# A nanobody against a loop tyrosine and its charged neighbours

A tyrosine stood on a loop of the target, beside a histidine and amid acidic and basic side chains. The target was a pyridoxamine 5'-phosphate oxidase family protein from unclassified Nocardioides, and the binder was a nanobody. All structures and changes in binding were predicted, not measured.

Target sequence: MSDTGRLVDIDATESWALVGQQSVCRIAWTSGDGPVVIPVNHVVHDGALWVRTTAYSKMVREVDDVRVAVLVDDLDRTTHLGWSVQLRGIAQVHYHAEEVPEPVRALQTWAPGTRALWVELQPDQVTGRRLVADG

Starting nanobody: QVQLVESGGGLVQAGGSLRLSCAASGFTYEVWRMEWYRQAPGKEREGVARIRTDGHGTRYADSVKGRFTISRDNAKNTVYLQMNSLKPEDTAVYYCNVITIDPGYYYDSYWGQGTQVTVSA

A model of the two together, with the target as the first chain:
């Protein structure tokens, strides 16, 4: 059995497609006590990543207008092959529903009674990588 | 009792300047963010500028960047919008918006009554 894999770049178009196929990402930022990373649900719309969070989330206070990193990946448990995409940029919290695109906002309403805020990331850096079997 | 007192609107010729202010008082919880929005006749309300009260970050709409400056006096809970190089397209009702946050991270939003800015050609 070969343990050798090949690491290849994924262009921006494929990276966005892969990110859109997933519903959970890891978002990371610098907090007062150092770096923090948590899993959150996300959706992709028109070149931006949108995270739905509750209005009562500590994350909202700490990421608004702050540089963040988002990682989305899919690694096979057995082969350890797969892909990852990192998105970096300044996050923006939207406090007013009219600022959120209607397709994105509509997703929040299928959980009635849940108050939500949206965090938008229009990344300035998108880095995709795939680990494929050597061949 | 929550009070938002806006001032500084009026009529000005194109190329001129105005300074808007909004004094916010009566909040029990921390004022987290102060914002300016505007609404022109027949258009939806749009964000103009916003500022965090902790001294980090400002954001401007592309249409006003370089011409408008948001600033805040934390001691007075007052936000300012310095509007330079005004254009007829800046004609709108300008609204102050204040976001508060309580210790449980509950966010609330408060709006002023608006102040009219009219820029003549």
């Amino acid at each position: 059995m070969s343990d050798t894999g090949r690491l290849v770049d994924i262009d921006a178009t494929e990276s966005w497609a892969l990110v859109g196929q997933q519903s959970v990402c890891r978002i990371a930022w610098t907090s007062g006590d150092g770096p923090v990373v948590i899993p959150v649900n996300h959706v992709v719309h028109d070149g931006a990543l949108w995270v739905r969070t509750t209005a009562y989330s500590k994350m909202v206070r700490e990421v608004d207008d702050v540089r963040v990193a988002v990682l989305v990946d899919d690694l096979d448990r057995t082969t350890h092959l797969g892909w990852s995409v990192q998105l970096r940029g300044i996050a923006q919290v939207h406090y007013h529903a009219e600022e959120v695109p209607e397709p994105v906002r509509a997703l929040q309403t299928w959980a009635p009674g849940t108050r939500a805020l949206w965090v938008e990331l229009q990344p300035d850096q998108v880095t995709g990588r795939r680990l494929v079997a050597d061949g | 009792q929550v009070q938002l007192v806006e001032s500084g609107g009026g009529l000005v010729q194109a190329g001129g300047s105005l300074r808007l202010s909004c004094a916010a008082s009566g909040f029990t919880y921390e004022v987290w963010r102060m914002e300016w929005y505007r609404q022109a006749p027949g258009k939806e309300r749009e964000g103009v500028a916003r500022i965090r009260t902790d001294g980090h970050g400002t954001r401007y709409a592309d249409s006003v960047k370089g011409r408008f400056t948001i600033s805040r006096d934390n001691a007075k809970n007052t936000v300012y919008l310095q509007m330079n190089s005004l254009k007829p397209e800046d004609t709108a009702v300008y609204y102050c918006n204040v976001i508060t946050i309580d210790p449980g991270y509950y966010y609330d939003s408060y709006w002023g009554q608006g102040t009219q800015v009219t820029v003549s050609a």

Numbering ran sequentially along each chain, without an antibody scheme. At the start, the binder's W32, R33, I99 and Y107 surrounded that tyrosine, target Y95. Every edit was made in the binder, and each variant was compared with the reference, the best design up to that point.

## CDR2 and the CDR3 loop

The R50Q, R52L, Y105F variant's predicted grip on the target was far looser than before. Binder R50 had formed salt bridges with target D64 and D65, R52 had hydrogen-bonded to the D64 backbone, and Y105 had rested against target S57, K58 and R61. The variant could not be placed reliably. Removing positive charge opposite the aspartates was a plausible cause, though the edits were not separated.

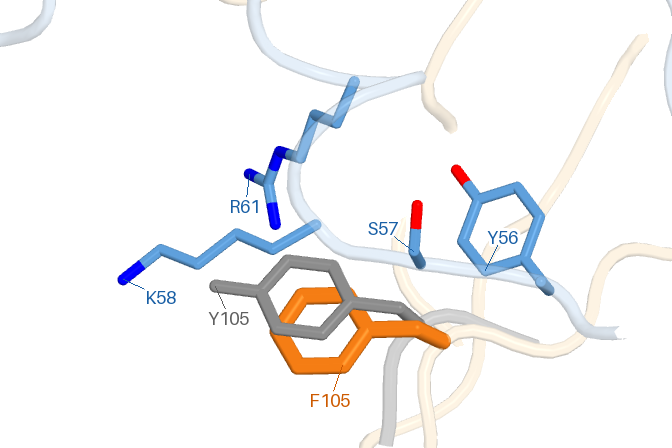
Y105F near target Y56, S57, K58 and R61, with the old side chain gray, the new one orange and target residues blue. Throughout, dashed lines are the polar contacts of just the one model drawn; the description keeps to bonds found in a majority of the models.

The next edit was Y106N, and the predicted hold became tighter. The tyrosine had lain against target Y56, whereas the smaller, polar asparagine only grazed target R115. These contacts did not explain the gain. The variant became the reference.

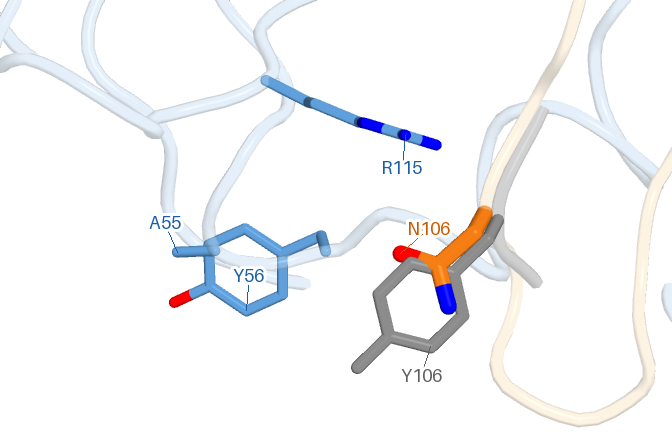
Y106N with target A55, Y56 and R115.

The short version for I101Y: better predicted binding. Isoleucine had touched only target R61. Tyrosine kept that contact, reached target Y95 and hydrogen-bonded to it, while binder W32 lost its own bond to Y95. A longer, aromatic side chain with a hydroxyl seemed suited to spanning the two target residues. The edit was carried forward.

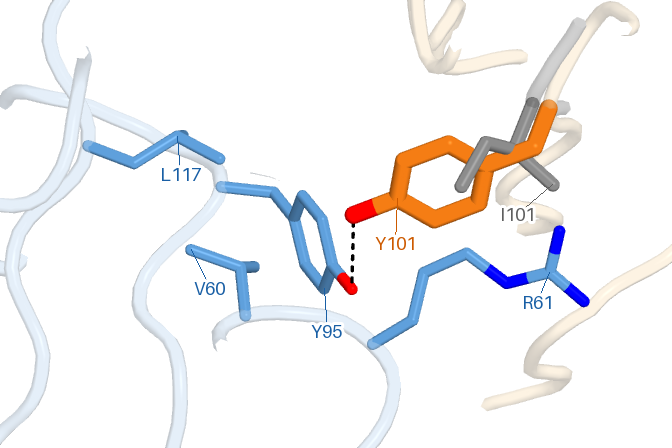
I101Y with target V60, R61, Y95 and L117.

With Y29H, G104S and Y105D included, the binder was predicted to outbind the reference. Positions 29 and 104 made no steady target contact before or after. At 105, the tyrosine's contacts with target S57, K58 and R61 gave way to an aspartate against target Y56, and framework R45 gained a salt bridge with target E98. No single edit could be credited, and all three entered the reference.

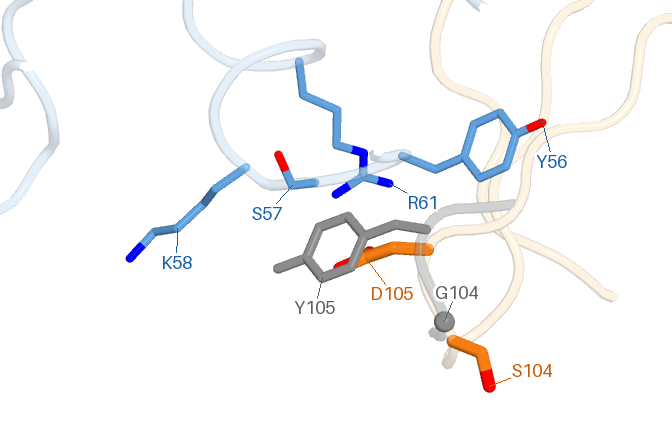
Y105D and G104S with target Y56, S57, K58 and R61.

## CDR3 beside the target's R115

Judged against the reference, the Y107M variant's modelled hold was looser. The tyrosine had nestled against target Y95, R115 and L117, with hydrogen bonds to the Y95 backbone and, through its own backbone, to R115. Methionine touched target S57 and made a backbone bond to Y95, but lost the ring's packing. A flexible chain apparently filled this space less well.

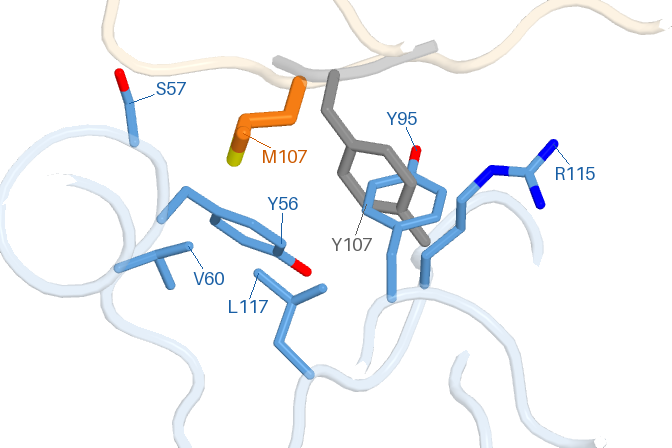
Y107M with target Y56, S57, V60, Y95, R115 and L117.

Predicted binding by the D108Y variant resembled that of the reference. The aspartate had formed a salt bridge with target R115, and the tyrosine found no lasting contact. That charge pair seemed to contribute little, as is common for salt bridges exposed to water. The reference kept D108.

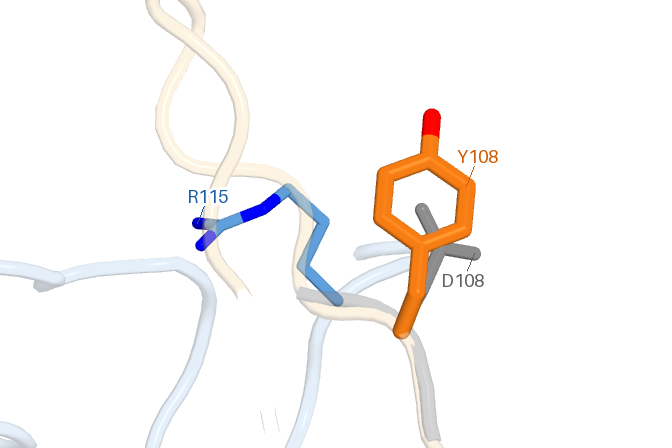
D108Y with target R115.

The Y107E variant's computed grip was far looser than the reference's. Glutamate only brushed target Y95 and R115, giving up the tyrosine's packing and hydrogen bonds, and binder Y37 lost its bond to target H96. Despite the nearby arginine, the position appeared to need a broad ring more than a negative charge.

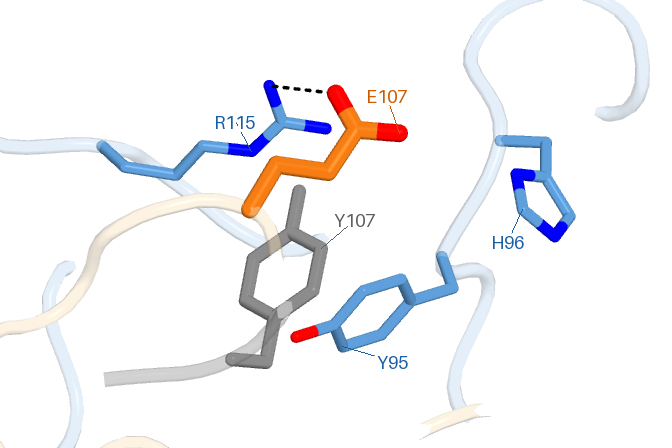
Y107E with target Y95, H96 and R115, the old binder laid onto the new pose.

## Around the target's Y95 and its aspartate pair

R50K, N97L and Y107L came together, and the predicted hold became far looser. In the reference, binder R50 paired with target D65 and hydrogen-bonded to Q92, binder N97 lightly touched target H96, and Y107 lay against target Y95, R115 and L117. No dependable binding arrangement emerged, so the new contacts were unknown and the loss could not be assigned to one edit.

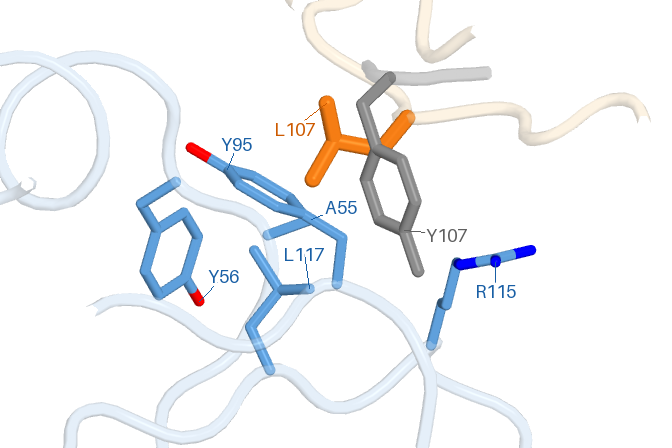
Y107L with target A55, Y56, Y95, R115 and L117.

For Y101E, the prediction came down to worse binding. Glutamate stayed against target R61 and added a salt bridge to it, but lost both the packing and the hydrogen bond with target Y95. Elsewhere, binder E35 came close to the like-charged target E99. The new charge pair apparently could not make up for these changes.

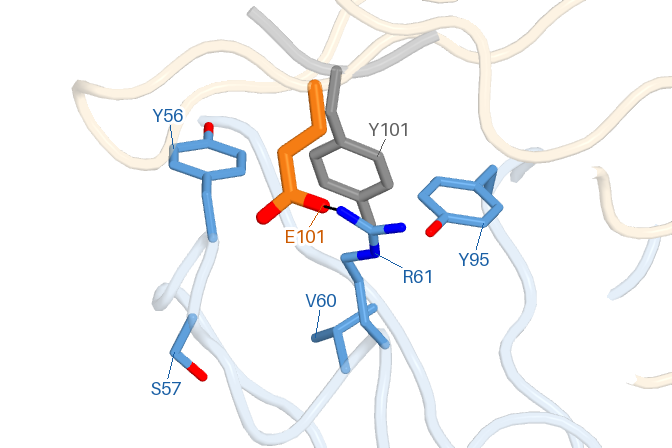
Y101E with target Y56, S57, V60, R61 and Y95.

Carrying R52N, N97Q and Y101L, the binder was expected to fall far short of the reference. Binder N52 merely skimmed target D64 and D65, without the arginine's bond to the D64 backbone. Binder Q97 hydrogen-bonded to target Y95, but L101 touched only target R61. The whole binder shifted, losing the salt bridge from its R45 to target E98, which made the individual effects hard to read.

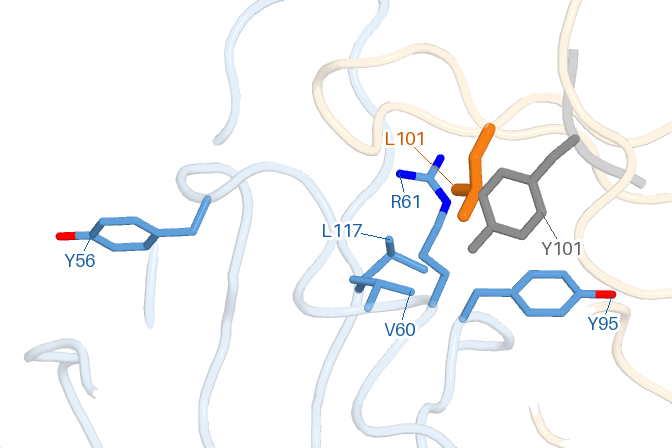
Y101L with target Y56, V60, R61, Y95 and L117.

Against the reference, the R50K variant's predicted hold was looser. Lysine paired with target E99 in place of the arginine's links to target D65 and Q92, and binder R33 lost contact with target Y95. Positive charge alone was not enough, perhaps because arginine's flat, branched tip can bond to several partners at once.

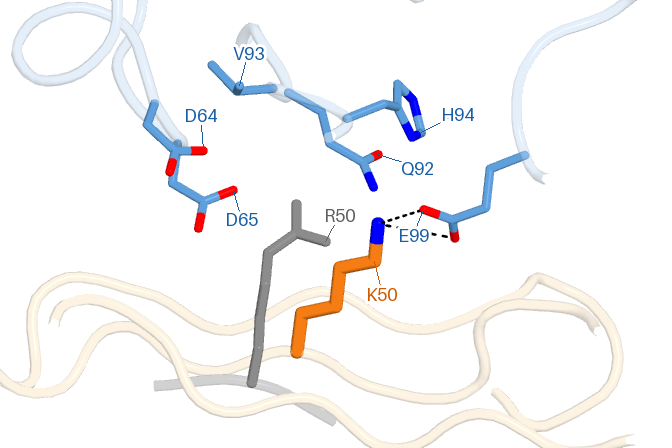
R50K with target D64, D65, Q92, V93, H94 and E99.

Modelled binding by the I99V, Y101M, D105G variant trailed far behind the reference. Binder V99 still touched target Y95, and M101 touched target R61 and Y95 but lacked the tyrosine's hydrogen bond. Glycine at 105 gave up target Y56 and scarcely reached S57. Reduced bulk, the missing hydroxyl or a more flexible loop could each have contributed.

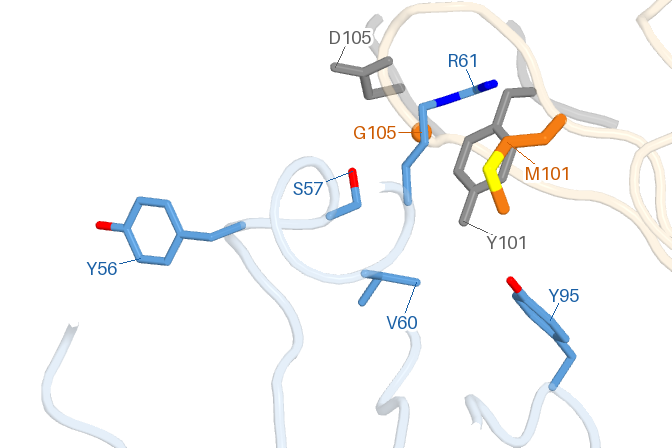
Y101M and D105G with target Y56, S57, V60, R61 and Y95.

The Y101I variant's predicted grip was looser than the reference's. This edit restored the starting isoleucine, which again touched only target R61. Binder W32 regained its hydrogen bond to target Y95, but that did not appear to compensate. The reversal supported the idea that position 101 benefited from engaging Y95 directly.

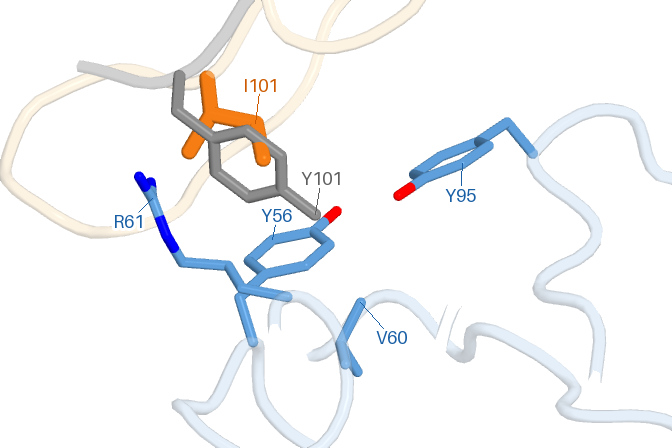
Y101I with target Y56, V60, R61 and Y95.

The edit I99L followed, and the computed hold loosened. Leucine lay against target Y95, as isoleucine had, yet binder R33 lost Y95, Y37 lost its bond to target H96, and R50 lost its salt bridge to target D65. The two side chains are the same size, so the different branching may have unsettled their neighbours.

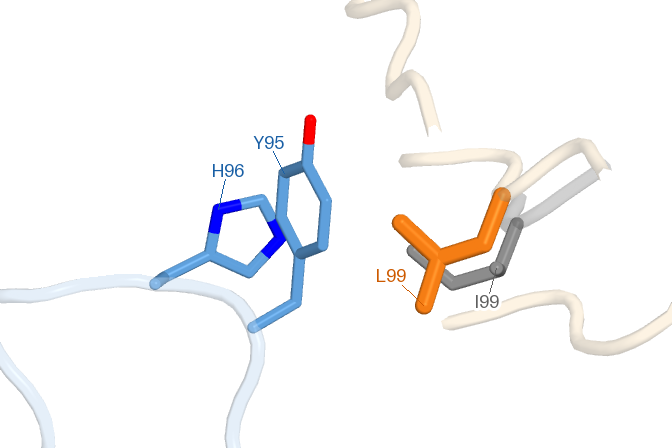
I99L with target Y95 and H96.

## The CDR2 and CDR3 flanks

In short, R52A gave worse predicted binding. The arginine had hydrogen-bonded to the backbone of target D64, whereas alanine made no persistent contact. Binder R33 also lost its hold on target V93 and Y95, and R50 its bond to target Q92. R52 may have helped position the other arginines along this acidic edge.

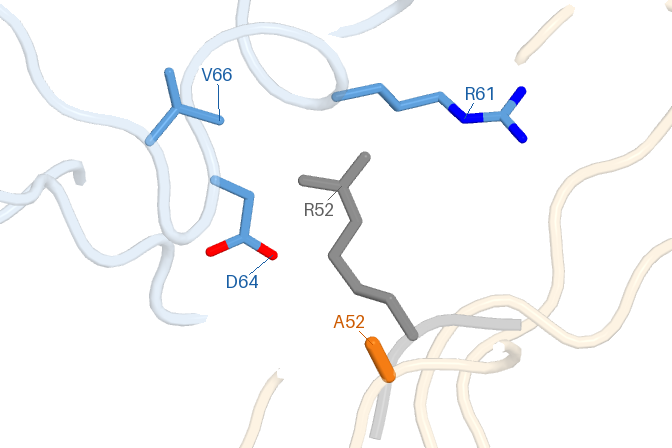
R52A with target R61, D64 and V66.

With D105P included, the binder was predicted to underperform the reference. The aspartate had sat against target Y56, while proline made only glancing contact with target A55. The lost contact or proline's restriction of the loop backbone could have accounted for this.

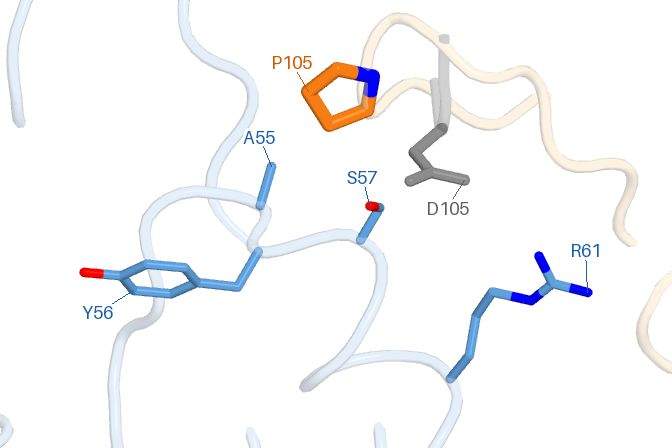
D105P with target A55, Y56, S57 and R61.

Compared with the reference, the R50Q, I99M, S109H variant's predicted hold was far looser. The edits replaced the arginine facing target D65 and Q92, the isoleucine against target Y95, and a serine that hydrogen-bonded to target H96. The variant had no trustworthy placement on the target. Losing R50 fitted the earlier results, but its share could not be isolated.

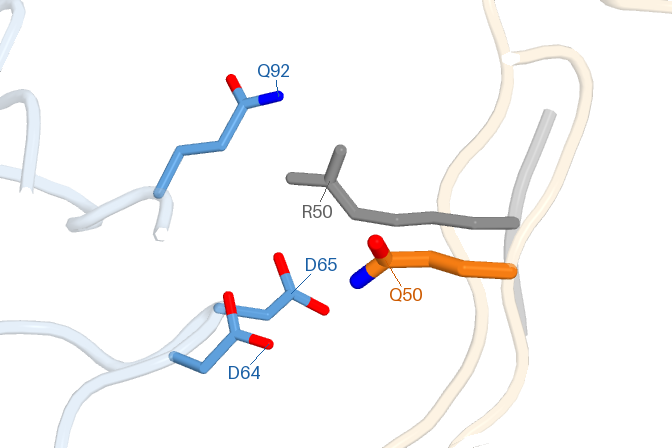
R50Q with target D64, D65 and Q92.

## The interface as a whole

The best design carried Y29H, I101Y, G104S, Y105D and Y106N. It was predicted to bind far better than the starting nanobody, and its interface was modelled with confidence.

Final nanobody: QVQLVESGGGLVQAGGSLRLSCAASGFTHEVWRMEWYRQAPGKEREGVARIRTDGHGTRYADSVKGRFTISRDNAKNTVYLQMNSLKPEDTAVYYCNVITYDPSDNYDSYWGQGTQVTVSA

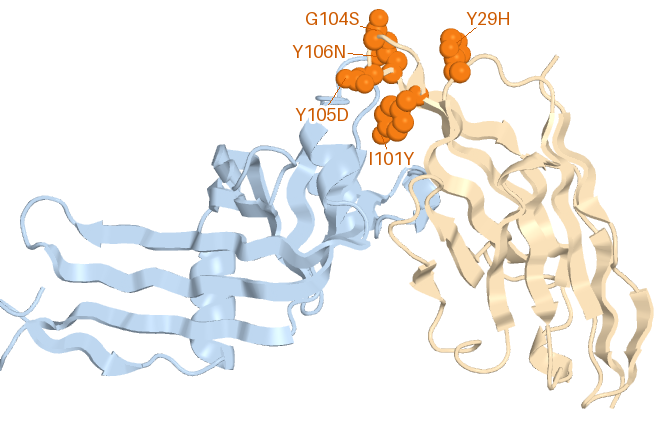
The final complex, with the target pale blue, the binder pale orange and side chains that differ from the start as orange spheres.

The predictions favored enclosing target Y95 with side chains of particular shapes: a tyrosine at binder 101 that also reached target R61, a tyrosine at 107 that also met target R115 and L117, and isoleucine at 99. Along target D64, D65 and Q92, they favored arginines at binder 50 and 52. On the flank, they preferred asparagine to tyrosine at 106 and aspartate to proline at 105. The binder's R33, R59, Y37 and W111 also held the aspartates or target H96, but were never edited.

The predictions argued against replacing either tyrosine with an aliphatic or acidic side chain, and against assuming that lysine could stand in for arginine or leucine for isoleucine. Charge pairing alone was a poor guide: a salt bridge gained at binder 101 came with weaker predicted binding, while one lost at 108 made little difference.